# Side-chain substitutions in a minibinder against a DUF2188 domain-containing protein

An exposed β-strand edge flanked by acidic side chains poses a twofold problem: a binder must pair with the backbone while accommodating carboxylates that are costly to remove from water. The target, a DUF2188 domain-containing protein from Bacteroidales, presents such an edge beside a helix.

Target sequence: MTQNRIHPADDVLVELYFDGKKIDTYEGSGFHTIEEAVRNAYDGSERANVNIEDYVFRVTNLADKTSARYRVNAGGNVKILPEE

Starting minibinder, 85 residues: MPLILEFRLEREVGPLRVRVYEVLNARSPRVTRYIALVEYEGREWALPVVAKGRSAAINYSSGAEEIPAEVRRIIREIVKEVLAQ

In silico complex, binder last:
Amino acid sequence: MTQNRIHPADDVLVELYFDGKKIDTYEGSGFHTIEEAVRNAYDGSERANVNIEDYVFRVTNLADKTSARYRVNAGGNVKILPEE
Amino acid sequence: MPLILEFRLEREVGPLRVRVYEVLNARSPRVTRYIALVEYEGREWALPVVAKGRSAAINYSSGAEEIPAEVRRIIREIVKEVLAQ
Repeated sequence: MTQNRIHPADDVLVELYFDGKKIDTYEGSGFHTIEEAVRNAYDGSERANVNIEDYVFRVTNLADKTSARYRVNAGGNVKILPEE
Repeated sequence: MPLILEFRLEREVGPLRVRVYEVLNARSPRVTRYIALVEYEGREWALPVVAKGRSAAINYSSGAEEIPAEVRRIIREIVKEVLAQ
């Protein structure tokens, strides 16, 4: 139930949180799904000893101003998180 | 280890100048990395860019968030021109 499509022309903001702290911010486009956007940010961050499952990603679609938090499960599936 | 850069393009739009270089000695092959050297209103930033296929995202973590949002959108459009090459 976490598969959300993104129009590739839409700009999105991806904020990476590790241990409750925002450690990176990416702003870009060309993504078709939330998974693609979070994977791009994860690969760009390249932090040692941090697995994708250790991050929380906040993804904001700047075209429609929607925003939500996500995690990636061990199986590679993106899960939406409840708001704080 | 110093970055090995190869120039890709330059654009100037009013007070904004953007030069985009590809990082040839990036450590990971999973993404293509660029540096966008941005000059705006007398200030300069070096912004990391991460691209895959036709997607690209710019890292603004180091204080470049103070660049106005409308200018950041223009920077993103310029950076995307590299992907069309």

All structures and effects described here are computed, not measured experimentally.

In the starting design, binder strand 5 and the following loop pair with the backbone of target T25, E27 and S29. The binder helix faces target D11 and E27, while strands 3 and 4 and a nearby loop meet the region around target D43. Each trial modifies the parent sequence, meaning the best design so far. Residues belong to the binder unless assigned to the target.

## Trial 1: R30L and I58K

When R30L and I58K are introduced into the parent sequence, predicted binding declines sharply. Loop residue 30 loses its salt bridge to target D43. In strand 5, K58 keeps the backbone pairing with target E27 and adds a hydrogen bond to that residue's backbone, but neighbouring N59 loses its bond to target D24. Either substitution could be responsible, and neither is kept.

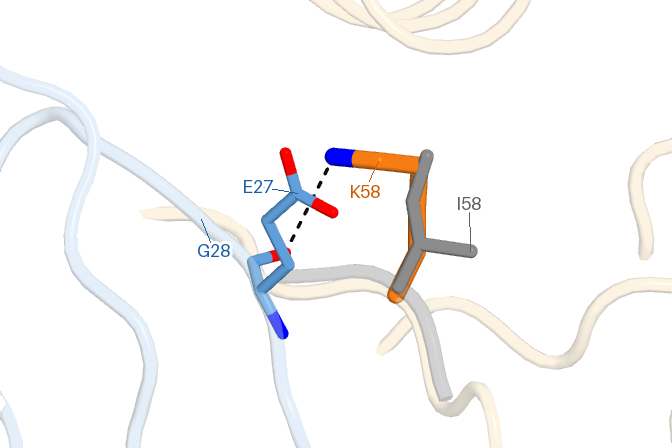
I58K near target E27 and G28, with the old side chain in gray, the new one in orange and target residues in blue. Only one of the repeated predictions is pictured each time, with dashes for its possible hydrogen bonds; only those that persist from model to model count as bonds in the text.

## Trial 2: S55N

Relative to the parent sequence, S55N greatly weakens the modelled association. In strand 5, asparagine rests against target G30 and F31 as serine does, and R73 even gains a salt bridge to target D11. The contacts do not explain the decline. S55 stays.

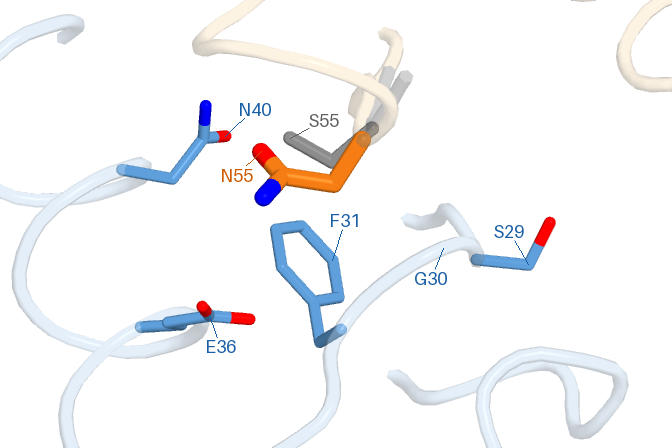
S55N with target S29, G30, F31, E36 and N40.

## Trial 3: N59S and S61A

The predicted effect of N59S with S61A is strongly negative. S59 still touches target Y26 but lacks the asparagine's hydrogen bonds to target D24 and Y26. A61 has no hydroxyl to bond with target D24 or the backbone of target T25. Stripping polar contacts from this end of the pairing plausibly loosens it, and the pair is dropped.

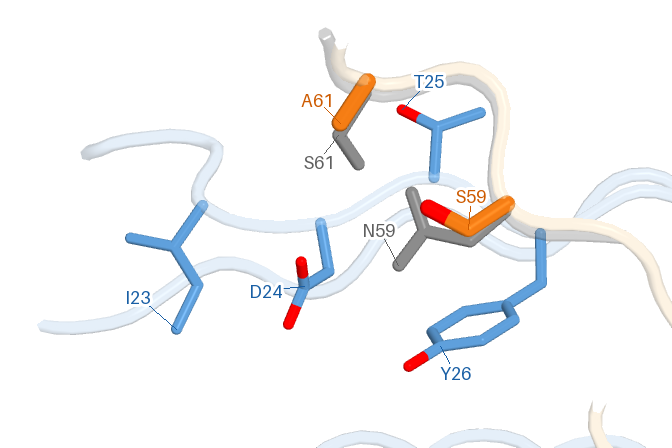
N59S and S61A with target I23, D24, T25 and Y26.

## Trial 4: R72H

Consider R72H, which is predicted to hurt binding. The helix arginine forms a salt bridge with target E27, whereas histidine offers a hydrogen bond. A shorter, mostly neutral side chain is probably a poorer partner for this carboxylate. R72 is retained.

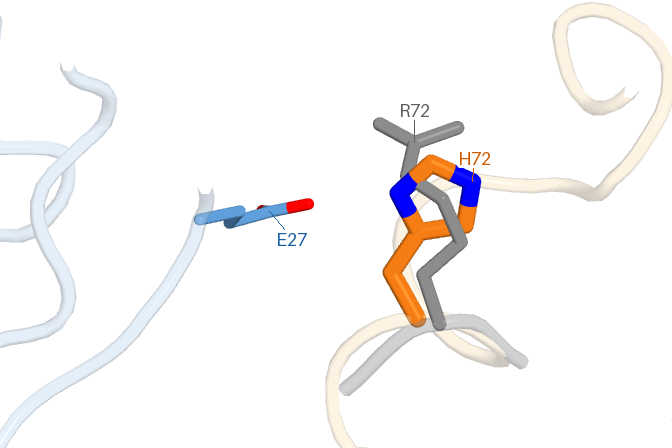
R72H beside target E27.

## Trial 5: N59K

N59K stabilizes the modelled complex. This strand 5 position exchanges hydrogen bonds to target D24 and Y26 for a salt bridge to that aspartate, and the lysine lies against both residues. The charge pairing appears to outweigh the nearby positive charge of target R47 and the loss of the S61 hydrogen bonds. N59K enters the parent sequence.

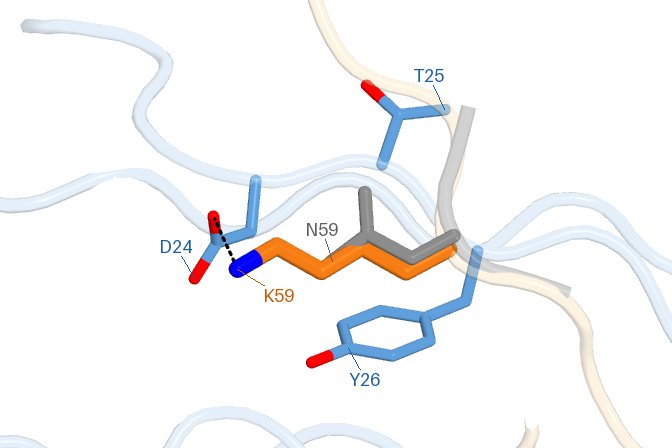
N59K with target D24, T25 and Y26.

## Trial 6: A51G and S55L

With A51G and S55L, the binder is expected to be on par with the parent sequence. Position 51 in strand 4 only grazes target N40 either way, and leucine takes over the serine's contact with target G30 and F31. Hydrogen bonds from R33 to the target D43 backbone and from K80 to target S29 disappear without evident net cost. Neither substitution is adopted.

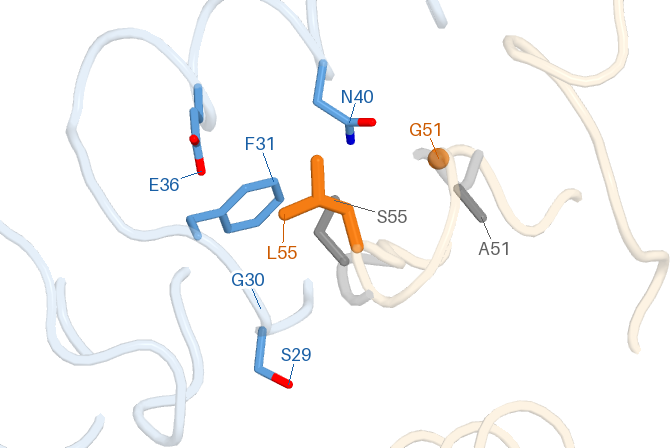
S55L and A51G with target S29, G30, F31, E36 and N40.

## Trial 7: R27K and R30Y

When R27K and R30Y are introduced, predicted binding holds steady. Loop position 27 gives up a marginal contact with target E46, and the salt bridges from R30 and K52 to target D43 vanish. These bridges seem dispensable, perhaps because water competes for the charges, which casts suspicion on I58K in trial 1. The parent sequence stands.

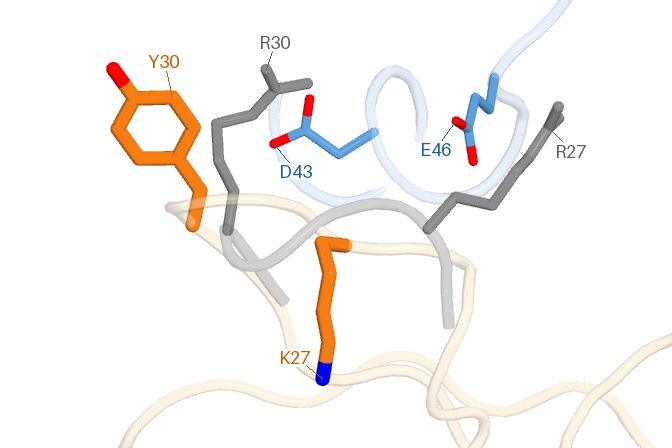
R30Y and R27K with target D43 and E46.

## Trial 8: Y60M

Relative to the parent sequence, Y60M greatly strengthens the predicted association. Just beyond strand 5, both residues pair with the backbone of target T25. Tyrosine leans only on target E27, whereas methionine lies along target T25, Y26 and E27. Its flexible chain probably fits the strand surface better than a rigid ring, more than offsetting losses such as the K52 bridge to target D43. Y60M is carried forward.

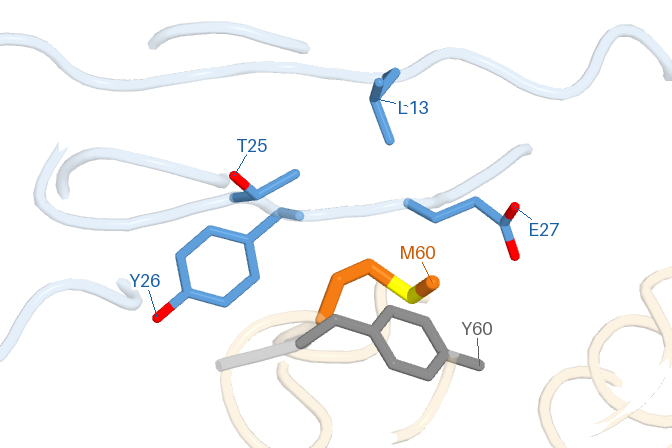
Y60M with target L13, T25, Y26 and E27.

## Trial 9: R72L

The computed effect of R72L on binding is negative. Arginine both lies against target E27 and pairs with its charge, while leucine scarcely reaches it. As with histidine, the loss of length and charge is the likely cause, and R72 stays.

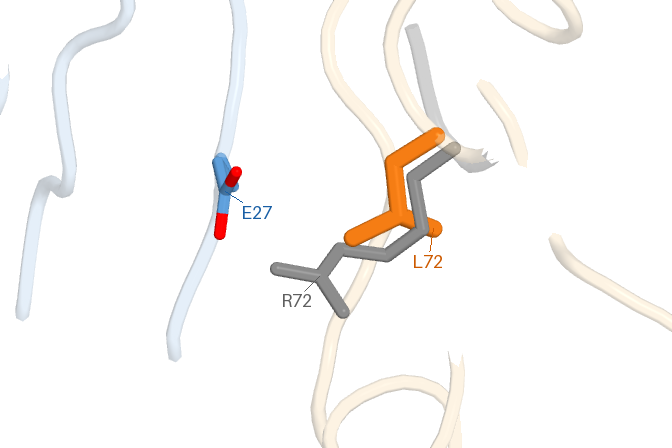
R72L beside target E27.

## Trial 10: R54K

Consider R54K, which makes no appreciable difference to predicted binding. Either side chain at this loop position merely brushes target S29 and G30. A peripheral swap that preserves charge presumably has little to disturb, and it is not adopted.

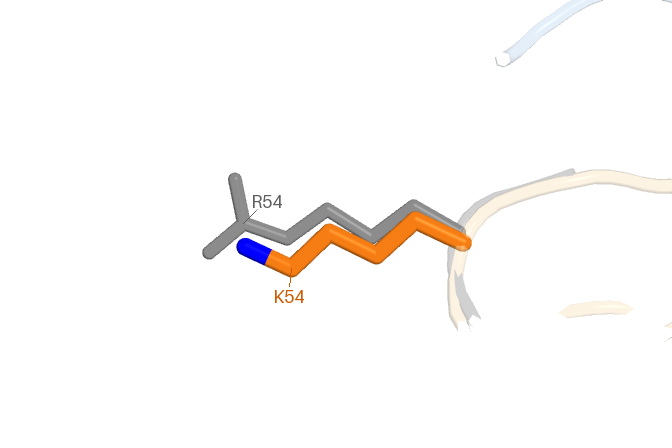
R54K, with no target residue near enough to be drawn.

## Trial 11: K59T

K59T destabilizes the predicted complex. Threonine keeps contact with target Y26 but loses the salt bridge to target D24, and A57 parts from the same tyrosine. The K52 bridge to target D43 returns without making up the difference. The result supports a role for charge pairing at position 59, where lysine remains.

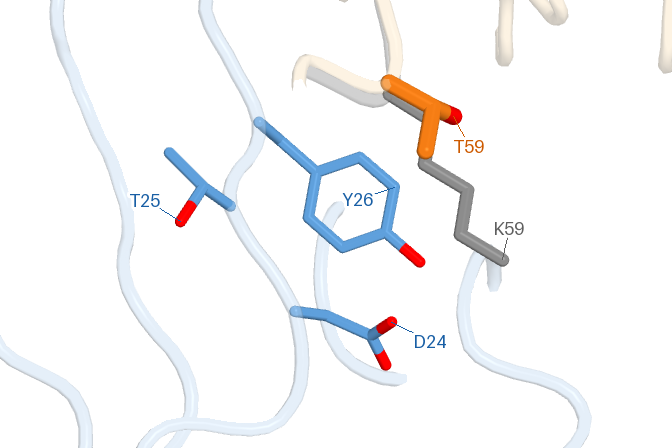
K59T with target D24, T25 and Y26.

## Trial 12: I58H

I58H is expected to give a far poorer binder than the parent sequence. Histidine preserves the backbone pairing with target E27 and adds both a hydrogen bond and packing there, so the contacts do not account for the decline. One possibility is that the hydrophobic, β-branched isoleucine holds strand 5 in shape. I58 is kept.

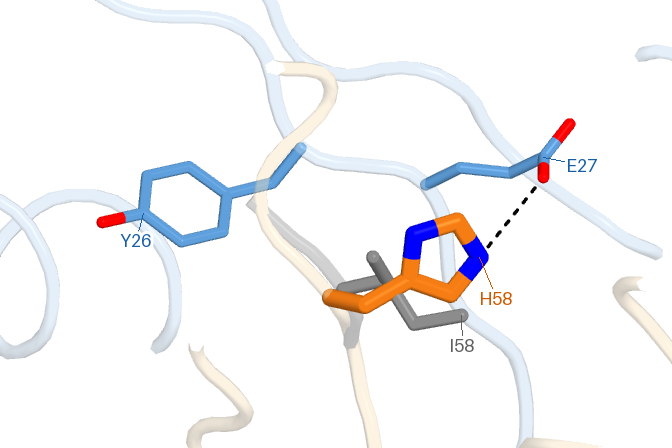
I58H with target Y26 and E27.

## Trial 13: V50P and K80V

When V50P and K80V are introduced, predicted binding improves. In strand 4, proline keeps the valine's contacts with target Y26 and G44, and adds packing and a backbone hydrogen bond with target N40. Helix position 80 loses only faint contact with target S29 and G30. Elsewhere, R27 engages target E46 and S28 bonds to target D43. A closer fit at position 50 is plausible, but the substitutions are not tested separately. Both join the parent sequence.

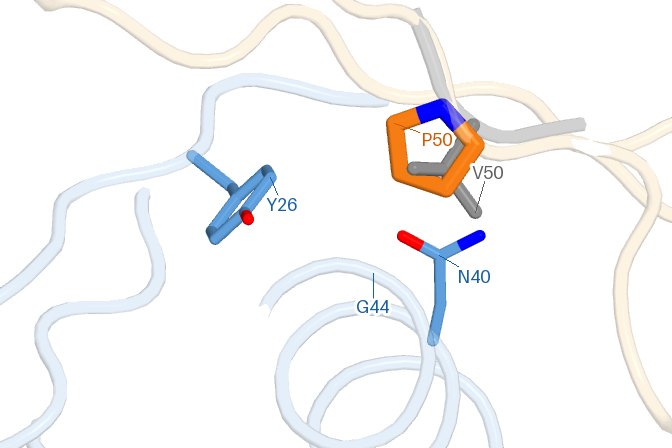
V50P with target Y26, N40 and G44.

## Trial 14: P50M and I58L

Relative to the parent sequence, P50M with I58L weakens the computed association. Methionine keeps the backbone hydrogen bond to target N40 but no longer nestles against it, and R27 and S28 lose their new contacts. L58 preserves the pairing with target E27. The cost could arise at either position, and both substitutions are discarded.

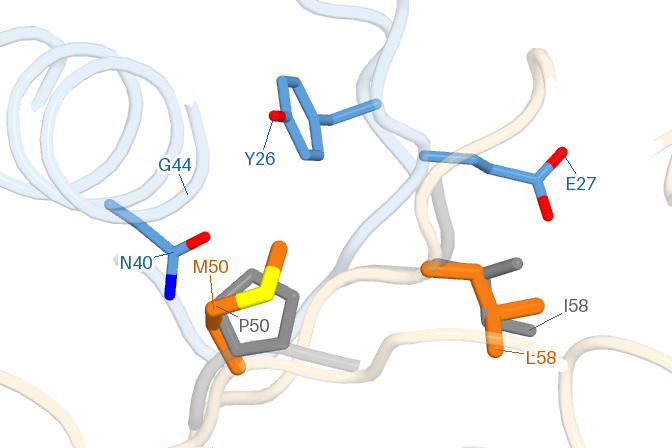
P50M and I58L with target Y26, E27, N40 and G44.

## Trial 15: A26Q and S55E

The predicted effect of A26Q with S55E is neutral. Loop position 26 stays at the fringe of target E46. E55 keeps contact with target F31, loses it with target G30 and sits near the like charge of target E36. Any repulsion appears small or compensated. The parent sequence is unchanged.

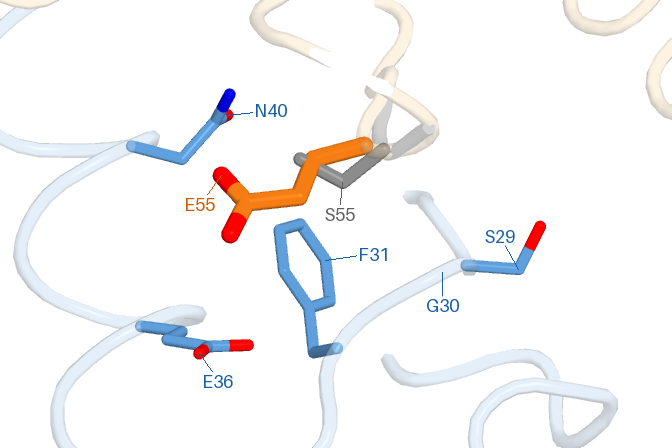
S55E with target S29, G30, F31, E36 and N40.

## Trial 16: A57I and I58L

Consider A57I with I58L, a pair predicted to hurt binding severely. Alanine touches target Y26, while the larger isoleucine also reaches target E27, G28 and F31. L58 keeps its backbone pairing, but R27 and S28 lose contacts with target E46 and D43, respectively. Bulk at position 57 may shift the binder's seating, although I58L, shared with trial 14, may also contribute. Neither is kept.

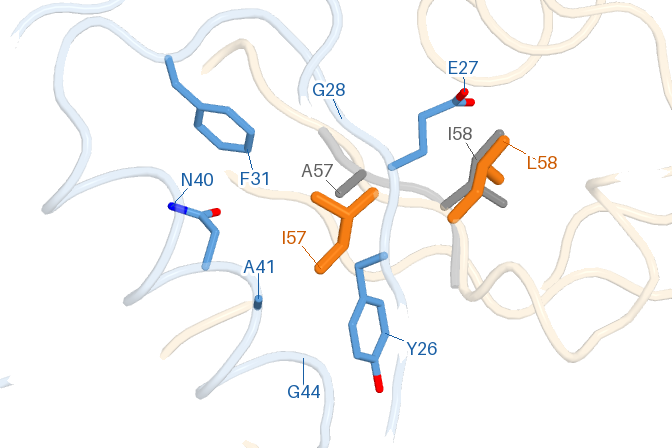
A57I and I58L with target Y26, E27, G28, F31, N40, A41 and G44.

## Trial 17: R72N

R72N is predicted to destabilize the complex greatly. The variant cannot be placed reliably on the target, so its contacts are unknown. A short, neutral amide cannot reproduce the arginine's salt bridge to target E27, which fits the other replacements here without explaining why this one costs more. R72 remains.

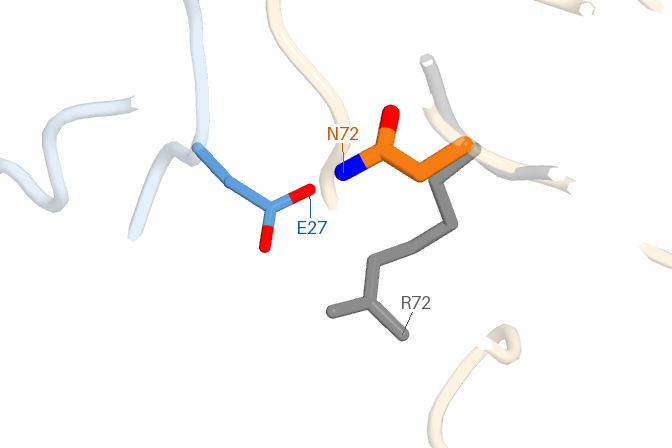
R72N beside target E27, with the variant superimposed on the pose of the parent sequence.

## Trial 18: S28A and R76V

With S28A and R76V, the design is expected to bind far more poorly than the parent sequence. In the helix, R76 forms salt bridges with target D11 and E27, lies on target G28 and bonds to target S29, whereas valine only skims that strand. Loop position 28 loses its hydrogen bonds to target D43 and E46. Removing the arginine is a plausible main cause, though it is not isolated, and the pair is rejected.

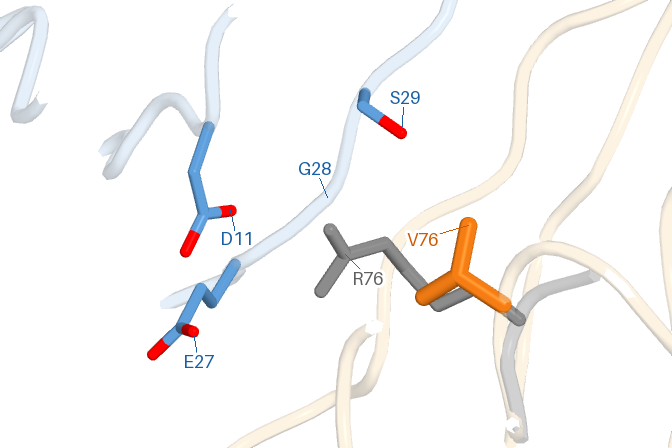
R76V with target D11, E27, G28 and S29.

## Trial 19: P50H

When P50H is introduced, predicted binding stays about level. Histidine retains contact with target Y26 and G44 and hydrogen-bonds to the backbone and side chain of target N40. R27 lets go of target E46, and S28 loses its bond to target D43, suggesting that these loop contacts are minor or replaceable. P50 is retained.

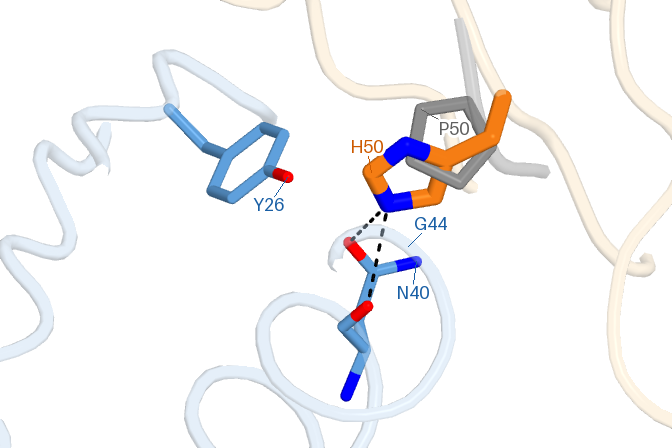
P50H with target Y26, N40 and G44.

## The design with V50P, N59K, Y60M and K80V

The best design overall arises in trial 13. Its interface is modelled with confidence, and it is predicted to bind far better than the starting design.

Final sequence: MPLILEFRLEREVGPLRVRVYEVLNARSPRVTRYIALVEYEGREWALPVPAKGRSAAIKMSSGAEEIPAEVRRIIREIVVEVLAQ

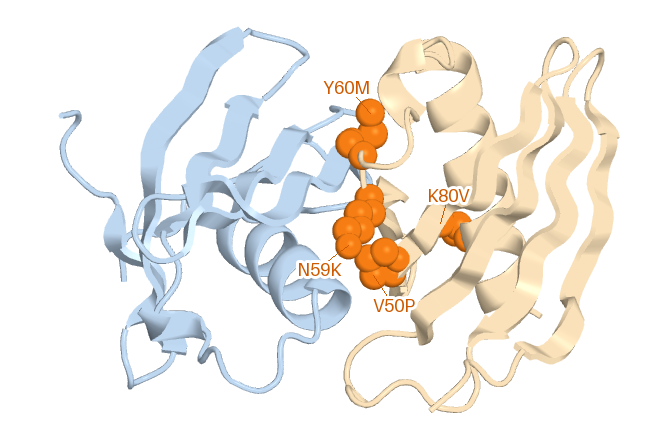
The whole final complex, with the target in pale blue, the binder in pale orange and the side chains changed by V50P, N59K, Y60M and K80V as orange spheres.

The predictions favor a binder that pairs its backbone at positions 56, 58 and 60 with target S29, E27 and T25, and meets the adjacent carboxylates with long, positive side chains. Lysine suits position 59, opposite target D24, and arginine suits position 72, opposite target E27. R76, spanning target D11 and E27, also appears important, although that evidence comes from a paired substitution. Salt bridges to target D43 seem to matter less.

For packing, the predictions favor methionine over tyrosine at 60, isoleucine at 58 and probably a small residue at 57. Proline and histidine serve about equally at 50, against target Y26, N40 and G44. Position 55 follows no simple rule: asparagine fares badly, yet leucine and glutamate are tolerated alongside other substitutions. The predictions disfavor shorter, uncharged residues at 59 and 72, and they caution against changing positions 57 and 58 merely to add contacts.